# Engineering an antibody Fv against the PRD domain of GlcT

The target was the PRD domain of the protein GlcT from Staphylococcus aureus.

Target sequence: IADDNVLQVIIDSLNFISNTAMNVDSKQLVVSLTDHIIFAYKRLKQNQVISNPFVMETMQLYSDAYHIAKQVIDQLNAALDVHFPEDEIGFIALHIASNTEDLSM

Starting Fv, with heavy and light chains each numbered sequentially: VH: EVQLVQSGAEVKKPGSSVKVSCKASGGPLRNYLYSWVRQAPGQGLEWMGAILPVLDKANYAQKFQGRVTITADESTSTAYMELSSLRSEDTAVYYCARSSISSTSLEYWGQGTLVTVSS VL: NFMLTQPHSVSESPGKTVTISCTRSSGSIGKNPVQWYQQRPGSAPTTVIYENDERPSGVPDRFSGSIDSSSNSASLTISGLKTEDEADYYCQSLDSTLGSLVFGGGTKLTVL

Computed backbone of the complex, before any changes:
């Protein structure tokens, strides 16, 4: 489904997130984000879209995750020589946010 | 093991409301997107809407806007769909389905809940 | 915003190959991923193809999906037909403008 170079770039991004984001459940994030990036790359190569109508809400509610996601997208674009659309920042941010432990307790 | 277990069949009168539950296993609700799809007897599948629990935000098909409310309760791992102002045309099997928060594929489906609207 | 049109029914003999079409009425079929679901009587649907041509774990490789931009359609192809393949099949895509999922009308596959 994906070649070894793409998988290594994904691994590098996951390590970046683990080292940068606080209180991330790394096991679940590895599964969900790996699958997402693999298919986001496939869609990009096929000139396909899936819209993210929640980009504004994600940026407002999970701004730290959004900023990390933007850095991840910049890394993916550089390493894979592509240009992911802005909606992909929102999706990656949602994956990070959904796998962050709640410390308000 | 992922399971979506829905509440039991209901018989309703026109003008009333129904609220169907969908209890999920195989991970926290906030990790996923939950869609509701209905199927009238002998008919095809019809998407009603979805909720993204991590944002507490739902999106509805235009046909159902104003009559449907989709909610989620993280503490009980349960998603809900409430349809108001019921008509006989709303007689259908109602399914909940789970997808990744970034996918358009409905990967796991509940067993379905028959709602019968009759006078 | 758009419709997905499928034939009402298709039939073919065991061991043969069948193709079920899914034609998009407006906008390009290739702009949004296409999924295929199998539904046996009395059961919930299950995914047999996602992201145009990917198979979930457990789906036999005799199920395949494809996109044809010239006819603006997606296709589900089932080779080596078995009687257990007899079911209703639905295609589904995204209306990315509305954020809504769109299903085709469904195709009844009969294996004779």
């Amino acid at each position: 489904i994906a070649d070894d170079n793409v998988l290594q770039v994904i691994i590098d991004s996951l390590n970046f997130i683990s080292n940068t984001a606080m209180n991330v459940d790394s096991k679940q994030l590895v599964v969900s984000l790996t699958d997402h990036i693999i298919f986001a790359y496939k869609r990009l190569k096929q000139n396909q879209v899936i819209s993210n109508p929640f980009v504004m809400e994600t940026m407002q509610l999970y701004s730290d995750a959004y900023h990390i996601a933007k850095q991840v997208i910049d890394q993916l674009n550089a390493a894979l020589d592509v240009h992911f659309p802005e909606d992909e920042i929102g999706f990656i941010a949602l994956h990070i946010a959904s796998n962050t432990e709640d410390l308000s307790m | 093991e992922v399971q979506l277990v829905q509440s039991g069949a209901e018989v309703k009168k026109p003008g009333s409301s129904v609220k169907v539950s969908c209890k999920a296993s195989g991970g926290p609700l906030r990790n996923y997107l939950y869609s509701w799809v209905r199927q009238a007897p002998g008919q095809g599948l019809e998407w009603m809407g979805a909720i993204l629990p991590v944002l507490d935000k739902a999106n509805y098909a235009q046909k159902f806007q104003g009559r449907v409310t989709i909610t989620a309760d993280e503490s009980t791992s349960t998603a809900y769909m409430e349809l108001s102002s019921l008509r006989s045309e709303d007689t259908a099997v109602y399914y909940c389905a789970r997808s990744s928060i970034s996918s358009t594929s409905l990967e796991y489906w509940g067993q379905g809940t028959l709602v019968t609207v009759s006078s | 915003n758009f419709m997905l049109t499928q034939p009402h029914s298709v039939s073919e003999s065991p061991g043969k190959t069948v193709t079920i079409s899914c034609t998009r009425s407006s906008g390009s079929i290739g702009k949004n991923p296409v999924q295929w679901y199998q539904q046996r009587p009395g059961s919930a649907p299950t995914t047999v193809i996602y992201e145009n041509d990917e198979r979930p774990s457990g789906v036999p490789d005799r199920f395949s999906g494809s996109i044809d931009s010239s006819s603006n359609s997606a296709s589900l192809t089932i080779s080596g037909l078995k009687t257990e393949d007899e079911a209703d099949y639905y295609c589904q895509s995204l209306d990315s403008t509305l954020g809504s999922l769109v299903f085709g009308g469904g195709t009844k596959l009969t294996v004779l």

All structures and outcomes here were computed rather than measured, and real binding may differ.

## The light chain around target residues 39 to 50

In terms of predicted binding, light Glu51 to Ile was a step backward from the starting design. In CDR-L2, the glutamate had rested against target Phe39, formed a salt bridge with target Arg43 and hydrogen-bonded through its backbone to target Lys42. Isoleucine touched target Phe39 and Lys42 but made neither polar link, suggesting that nonpolar contact could not replace charge pairing on this basic patch. Glutamate stayed.

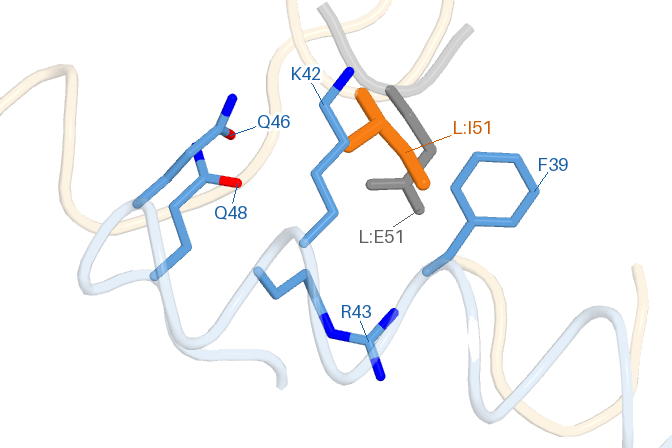
Light Glu51 to Ile, with the old side chain in gray, the new one in orange, and target residues including Phe39, Lys42 and Arg43 in blue. Each close-up shows one of several predicted models, with close polar atoms joined by dashes; only those that persist from model to model count as bonds in the text.

The next mutant carried light Pro33 to Phe, and its predicted binding was greatly diminished. This CDR-L1 proline had nestled against target Gln48 and Ile50. Phenylalanine met target Arg43 and Gln48 but left Ile50, and contacts disappeared as far away as heavy Arg30, Val54 and Lys57. The larger ring may have shifted the whole Fv, and the swap was discarded.

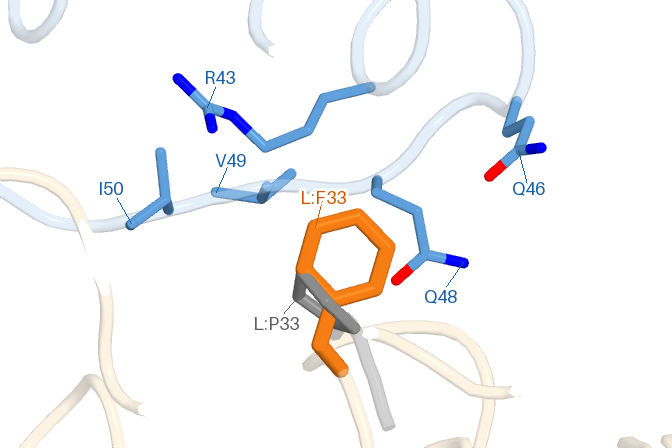
Light Pro33 to Phe, with target Arg43, Gln48 and Ile50.

## The first loop of each chain

As a result of heavy Arg30 to His, computed affinity held roughly level. The CDR-H1 arginine had hydrogen-bonded to the backbone of target Ser98 and Thr100, whereas histidine only leaned on Ser98. New contacts elsewhere, including heavy Leu55 with target Leu61, may have offset the loss. The starting sequence remained the best design so far.

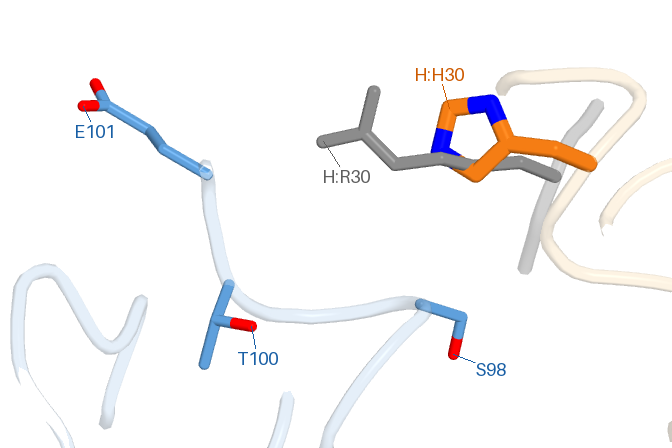
Heavy Arg30 to His, with target Ser98, Thr100 and Glu101.

Light Lys31 to Tyr was modeled next, and it appeared to leave binding essentially unaffected. The backbone of this CDR-L1 residue hydrogen-bonded to the backbone of target Val49 before and after the swap. Tyrosine also lay against that valine, but brought no clear advantage and was not kept.

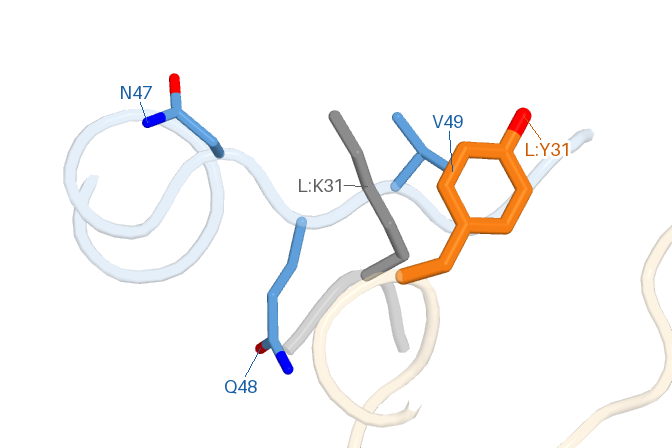
Light Lys31 to Tyr, with target Asn47, Gln48 and Val49.

Once the binder acquired light Gly30 to Ala, the complex was predicted to be about as stable as before. The hydrogen bond from this CDR-L1 backbone to target Gln48 survived. There seemed to be room for a methyl group, but it found no new partner, and glycine was retained.

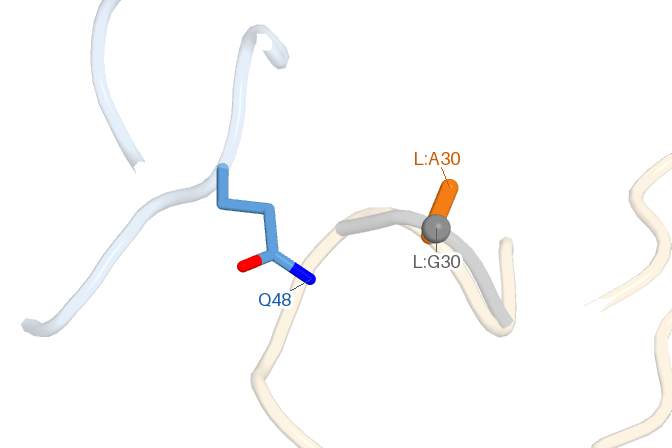
Light Gly30 to Ala, with target Gln48.

## The light chain loops and neighboring framework

For predicted binding, light Leu94 to Val was neither a gain nor a loss relative to the best design so far. The CDR-L3 leucine had sat against target Ile50, which the shorter valine hardly reached. Either that contact mattered little, or new hydrogen bonds, such as heavy Asn31 to target Gln28, compensated. The swap was set aside.

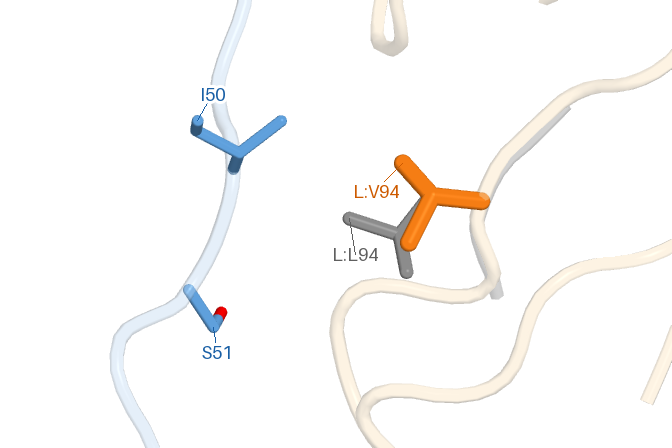
Light Leu94 to Val, with target Ile50 and Ser51.

In the light Ser100 to Thr mutant, modeled binding was preserved. Neither residue made lasting contact with the target from this CDR-L3 position, which probably explained why an extra methyl group mattered so little. Serine stayed.

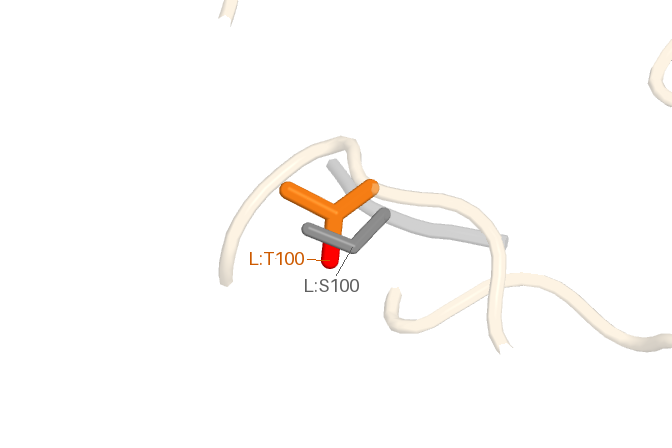
Light Ser100 to Thr, with no target residue near enough to be drawn.

Following light Lys31 to Arg, expected affinity remained about the same. Like tyrosine, arginine kept the backbone hydrogen bond with target Val49 and added contact with that residue, while light Pro33 drew away from target Gln48 and Ile50. The position appeared to work mainly through its backbone, and lysine was left in place.

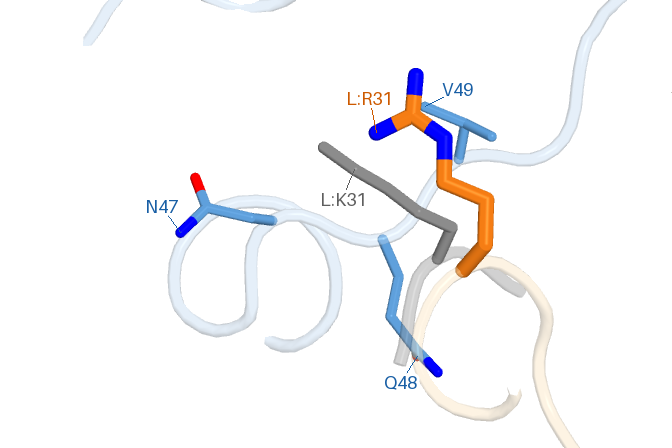
Light Lys31 to Arg, with target Asn47, Gln48 and Val49.

When light Tyr50 to Leu was modeled, it appeared to impair binding. This framework position touched target Phe39 with either side chain. However, light Asn32 lost its hydrogen bond to the backbone of target Val49, and heavy Leu52 parted from target Leu94. An aromatic ring against the target phenylalanine may have seated the Fv better than a branched aliphatic group could. Tyrosine was kept.

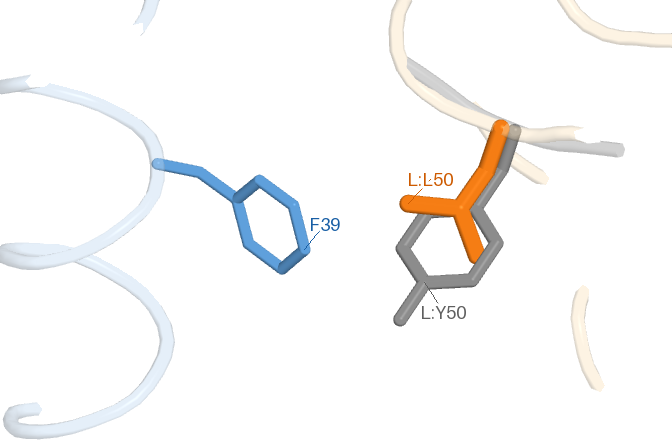
Light Tyr50 to Leu, with target Phe39.

With light Ser96 to Thr in the binder, the complex was expected to be about as stable as before. Threonine preserved the CDR-L3 backbone hydrogen bond to target Ser51 and added contact along target Val49, Ile50 and Ser51. Meanwhile, light Pro33 left target Gln48, and light Glu51 lost its backbone bond to target Lys42. These changes may have canceled out, and the swap was not adopted.

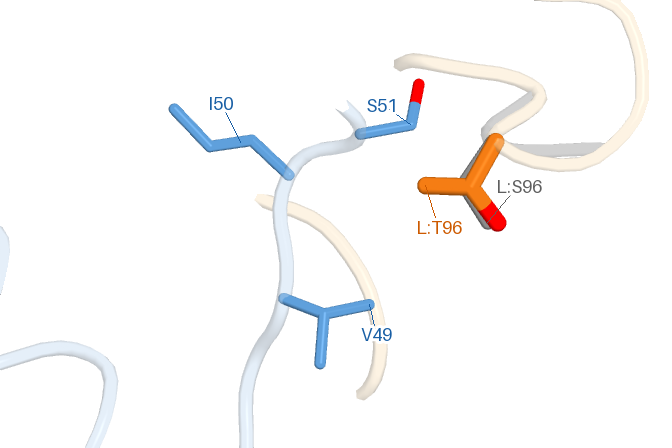
Light Ser96 to Thr, with target Val49, Ile50 and Ser51.

## The heavy chain beside target Tyr62

In terms of computed binding, heavy Val54 to Ile was a step backward from the best design so far. The CDR-H2 valine had fitted against target Tyr62 and Ser98, with its backbone hydrogen-bonded to the tyrosine. Isoleucine also reached target Ala97 but lost that bond, perhaps because its extra carbon nudged the loop out of position. The starting design was again retained.

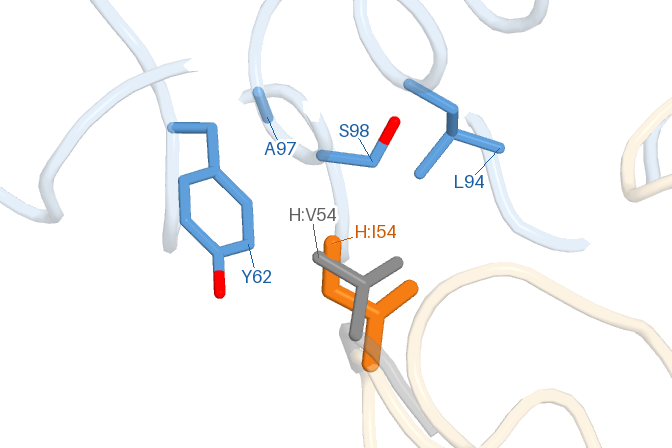
Heavy Val54 to Ile, with target Tyr62, Ala97 and Ser98.

## The loops facing polar target side chains

Another mutant carried light Gly99 to His, and its predicted binding was enhanced. Glycine had made no persistent target contact from this part of CDR-L3. Histidine hydrogen-bonded to target Ser51 and rested against target Pro53, while light Asn52 gained a hydrogen bond to target Gln48. A ring that is both flat and polar plausibly suited a surface offering a proline near a hydroxyl group. This mutant became the best design so far.

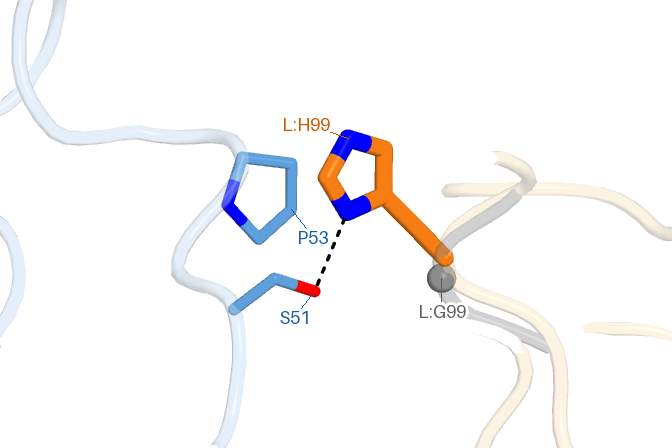
Light Gly99 to His, with target Ser51 and Pro53.

After light Asn52 to Asp was added to that design, predicted affinity held. The CDR-L2 asparagine had hydrogen-bonded to target Gln46 and Gln48, but aspartate, whose charged side chain can only accept such bonds, kept just Gln48. Fresh heavy chain contacts with target Gln28, Leu61 and Ala97 may have made up the difference. Asparagine stayed.

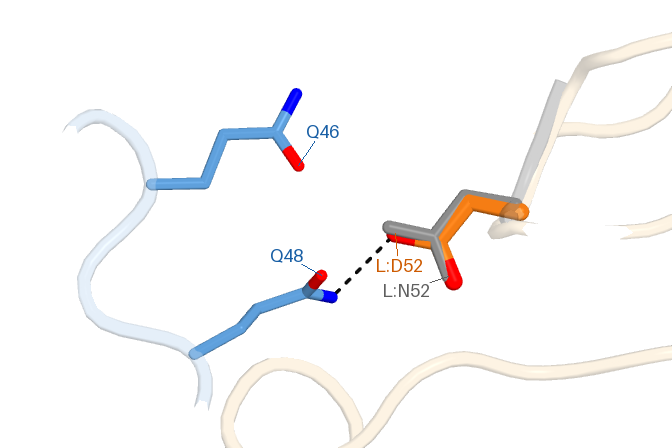
Light Asn52 to Asp, with target Gln46 and Gln48.

The next swap modeled was heavy Asn31 to Arg, and it appeared to enhance binding. From CDR-H1, asparagine had only grazed target Gln28, Ser98 and Asn99. Arginine formed a salt bridge with target Asp25, lay along target Gln28 and hydrogen-bonded to target Asn99. Its length and positive charge likely let it engage partners that the short amide could not. It was carried forward with light His99.

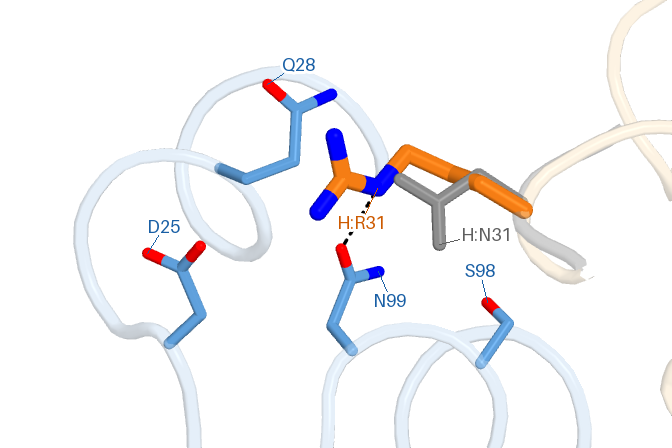
Heavy Asn31 to Arg, with target Asp25, Gln28 and Asn99.

Once the binder acquired light Leu94 to Gln, the complex was predicted to be more stable. Glutamine kept leucine's contact with target Ile50 and also reached target Ser51, hydrogen-bonding to its backbone and side chain. Heavy Leu55 and Asn59 gained contacts with target Leu61 and Phe54, respectively. Since valine had made little difference here in the earlier background, the benefit probably came from placing an amide within reach of the serine. The swap joined the best design so far.

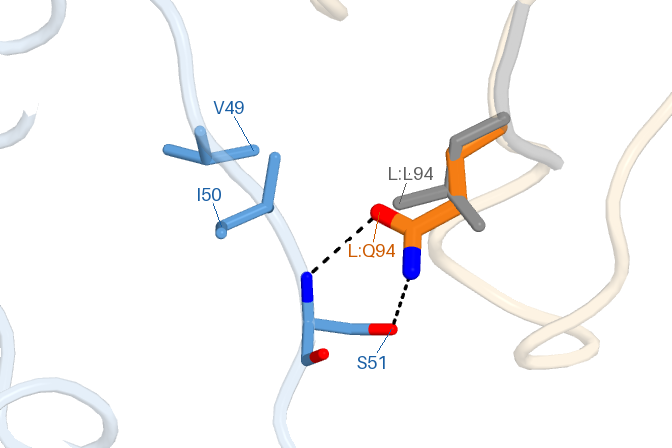
Light Leu94 to Gln, with target Val49, Ile50 and Ser51.

## Heavy CDR-H3 and light CDR-L1

For modeled binding, heavy Ser102 to Leu was a setback relative to the best design so far. The CDR-H3 serine had hydrogen-bonded to target His36 and His95 while tucked against target His36 and Phe91. Leucine instead touched target Asn52, Phe54, Phe91 and Leu94. This broader, mostly hydrophobic contact apparently did not repay the lost hydrogen bonds, and the swap was dropped.

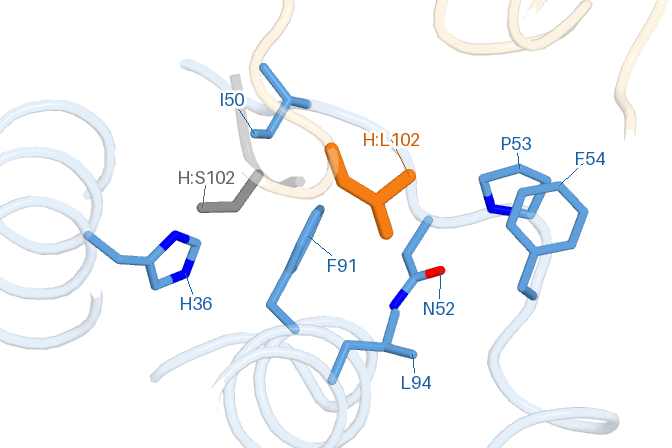
Heavy Ser102 to Leu, with target His36, Asn52, Phe54, Phe91 and Leu94.

In the heavy Ser102 to Val mutant, predicted binding was diminished. Valine lay against target His36, Phe91 and Leu94 but could not hydrogen-bond to the histidines, and heavy Arg30 lost its bonds to the target backbone. With both a small and a larger nonpolar residue falling short, the missing hydroxyl seemed the likeliest cause. Serine was retained.

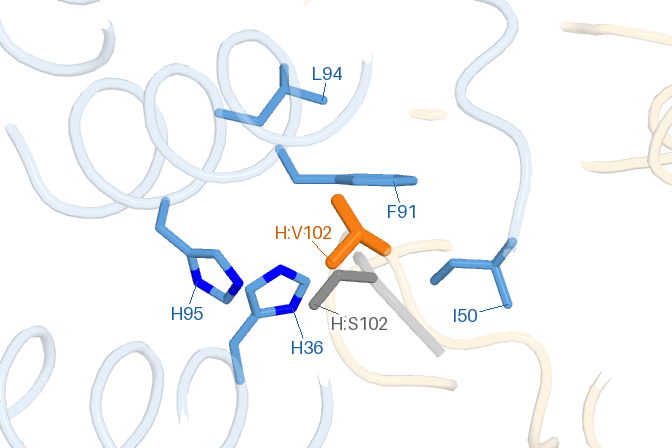
Heavy Ser102 to Val, with target His36, Phe91, Leu94 and His95.

As a result of light Pro33 to Tyr, computed affinity decreased sharply. In this background, proline had touched target Arg43, Gln48 and Ile50. Tyrosine added hydrogen bonds to target Gln46 and, through its backbone, Gln48, but like phenylalanine it gave up Ile50. Heavy Ser102 also sat less snugly against target His36. Both aromatic swaps suggested a need for proline's compact shape or constrained backbone, and proline stayed.

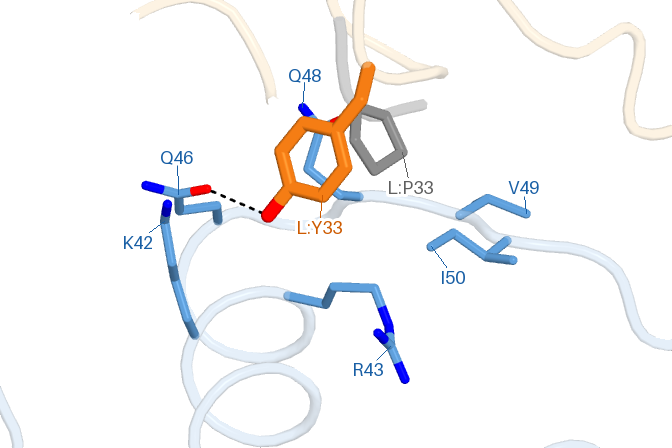
Light Pro33 to Tyr, with target Arg43, Gln46, Gln48 and Ile50.

## The whole interface

The best design overall combined heavy Asn31 to Arg, light Leu94 to Gln and light Gly99 to His. It was predicted to bind far better than the starting Fv, and its interface was modeled with confidence.

Final design: VH: EVQLVQSGAEVKKPGSSVKVSCKASGGPLRRYLYSWVRQAPGQGLEWMGAILPVLDKANYAQKFQGRVTITADESTSTAYMELSSLRSEDTAVYYCARSSISSTSLEYWGQGTLVTVSS VL: NFMLTQPHSVSESPGKTVTISCTRSSGSIGKNPVQWYQQRPGSAPTTVIYENDERPSGVPDRFSGSIDSSSNSASLTISGLKTEDEADYYCQSQDSTLHSLVFGGGTKLTVL

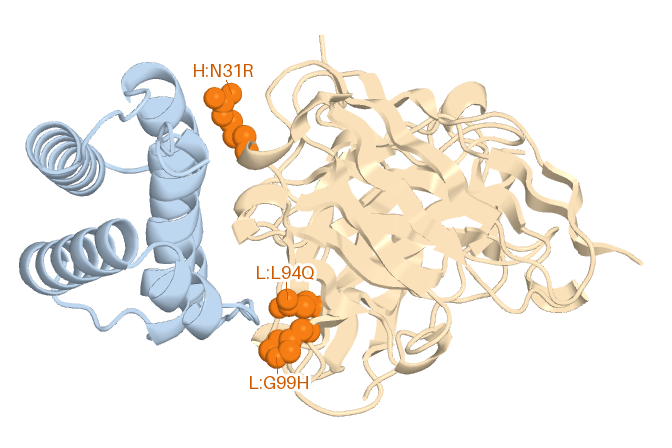
The final complex, with the target in pale blue, the binder in pale orange and the side chains changed from the start as orange spheres.

The predictions favored a binder that set heavy Leu52, Val54, Leu55 and Ile101 against the hydrophobic surface of target Phe54, Tyr62 and Leu94, with a small hydroxyl side chain at heavy 102 for target His36 and His95. On the light chain, they favored an aromatic residue at 50 beside target Phe39, an acid at 51 for target Arg43, and proline at 33 against target Ile50. Light Asp53 and Glu54 paired with target Lys42, although neither was varied.

The predicted gains came from side chains that reached polar partners: arginine at heavy 31 for target Asp25 and Asn99, and glutamine at light 94 and histidine at light 99 for target Ser51. The swaps tried at heavy 30 and light 30, 31, 52, 96 and 100 made little difference. The predictions argued against extra bulk at heavy 54, leucine at light 50, nonpolar replacements at heavy 102 or light 51 and, most strongly, an aromatic ring at light 33.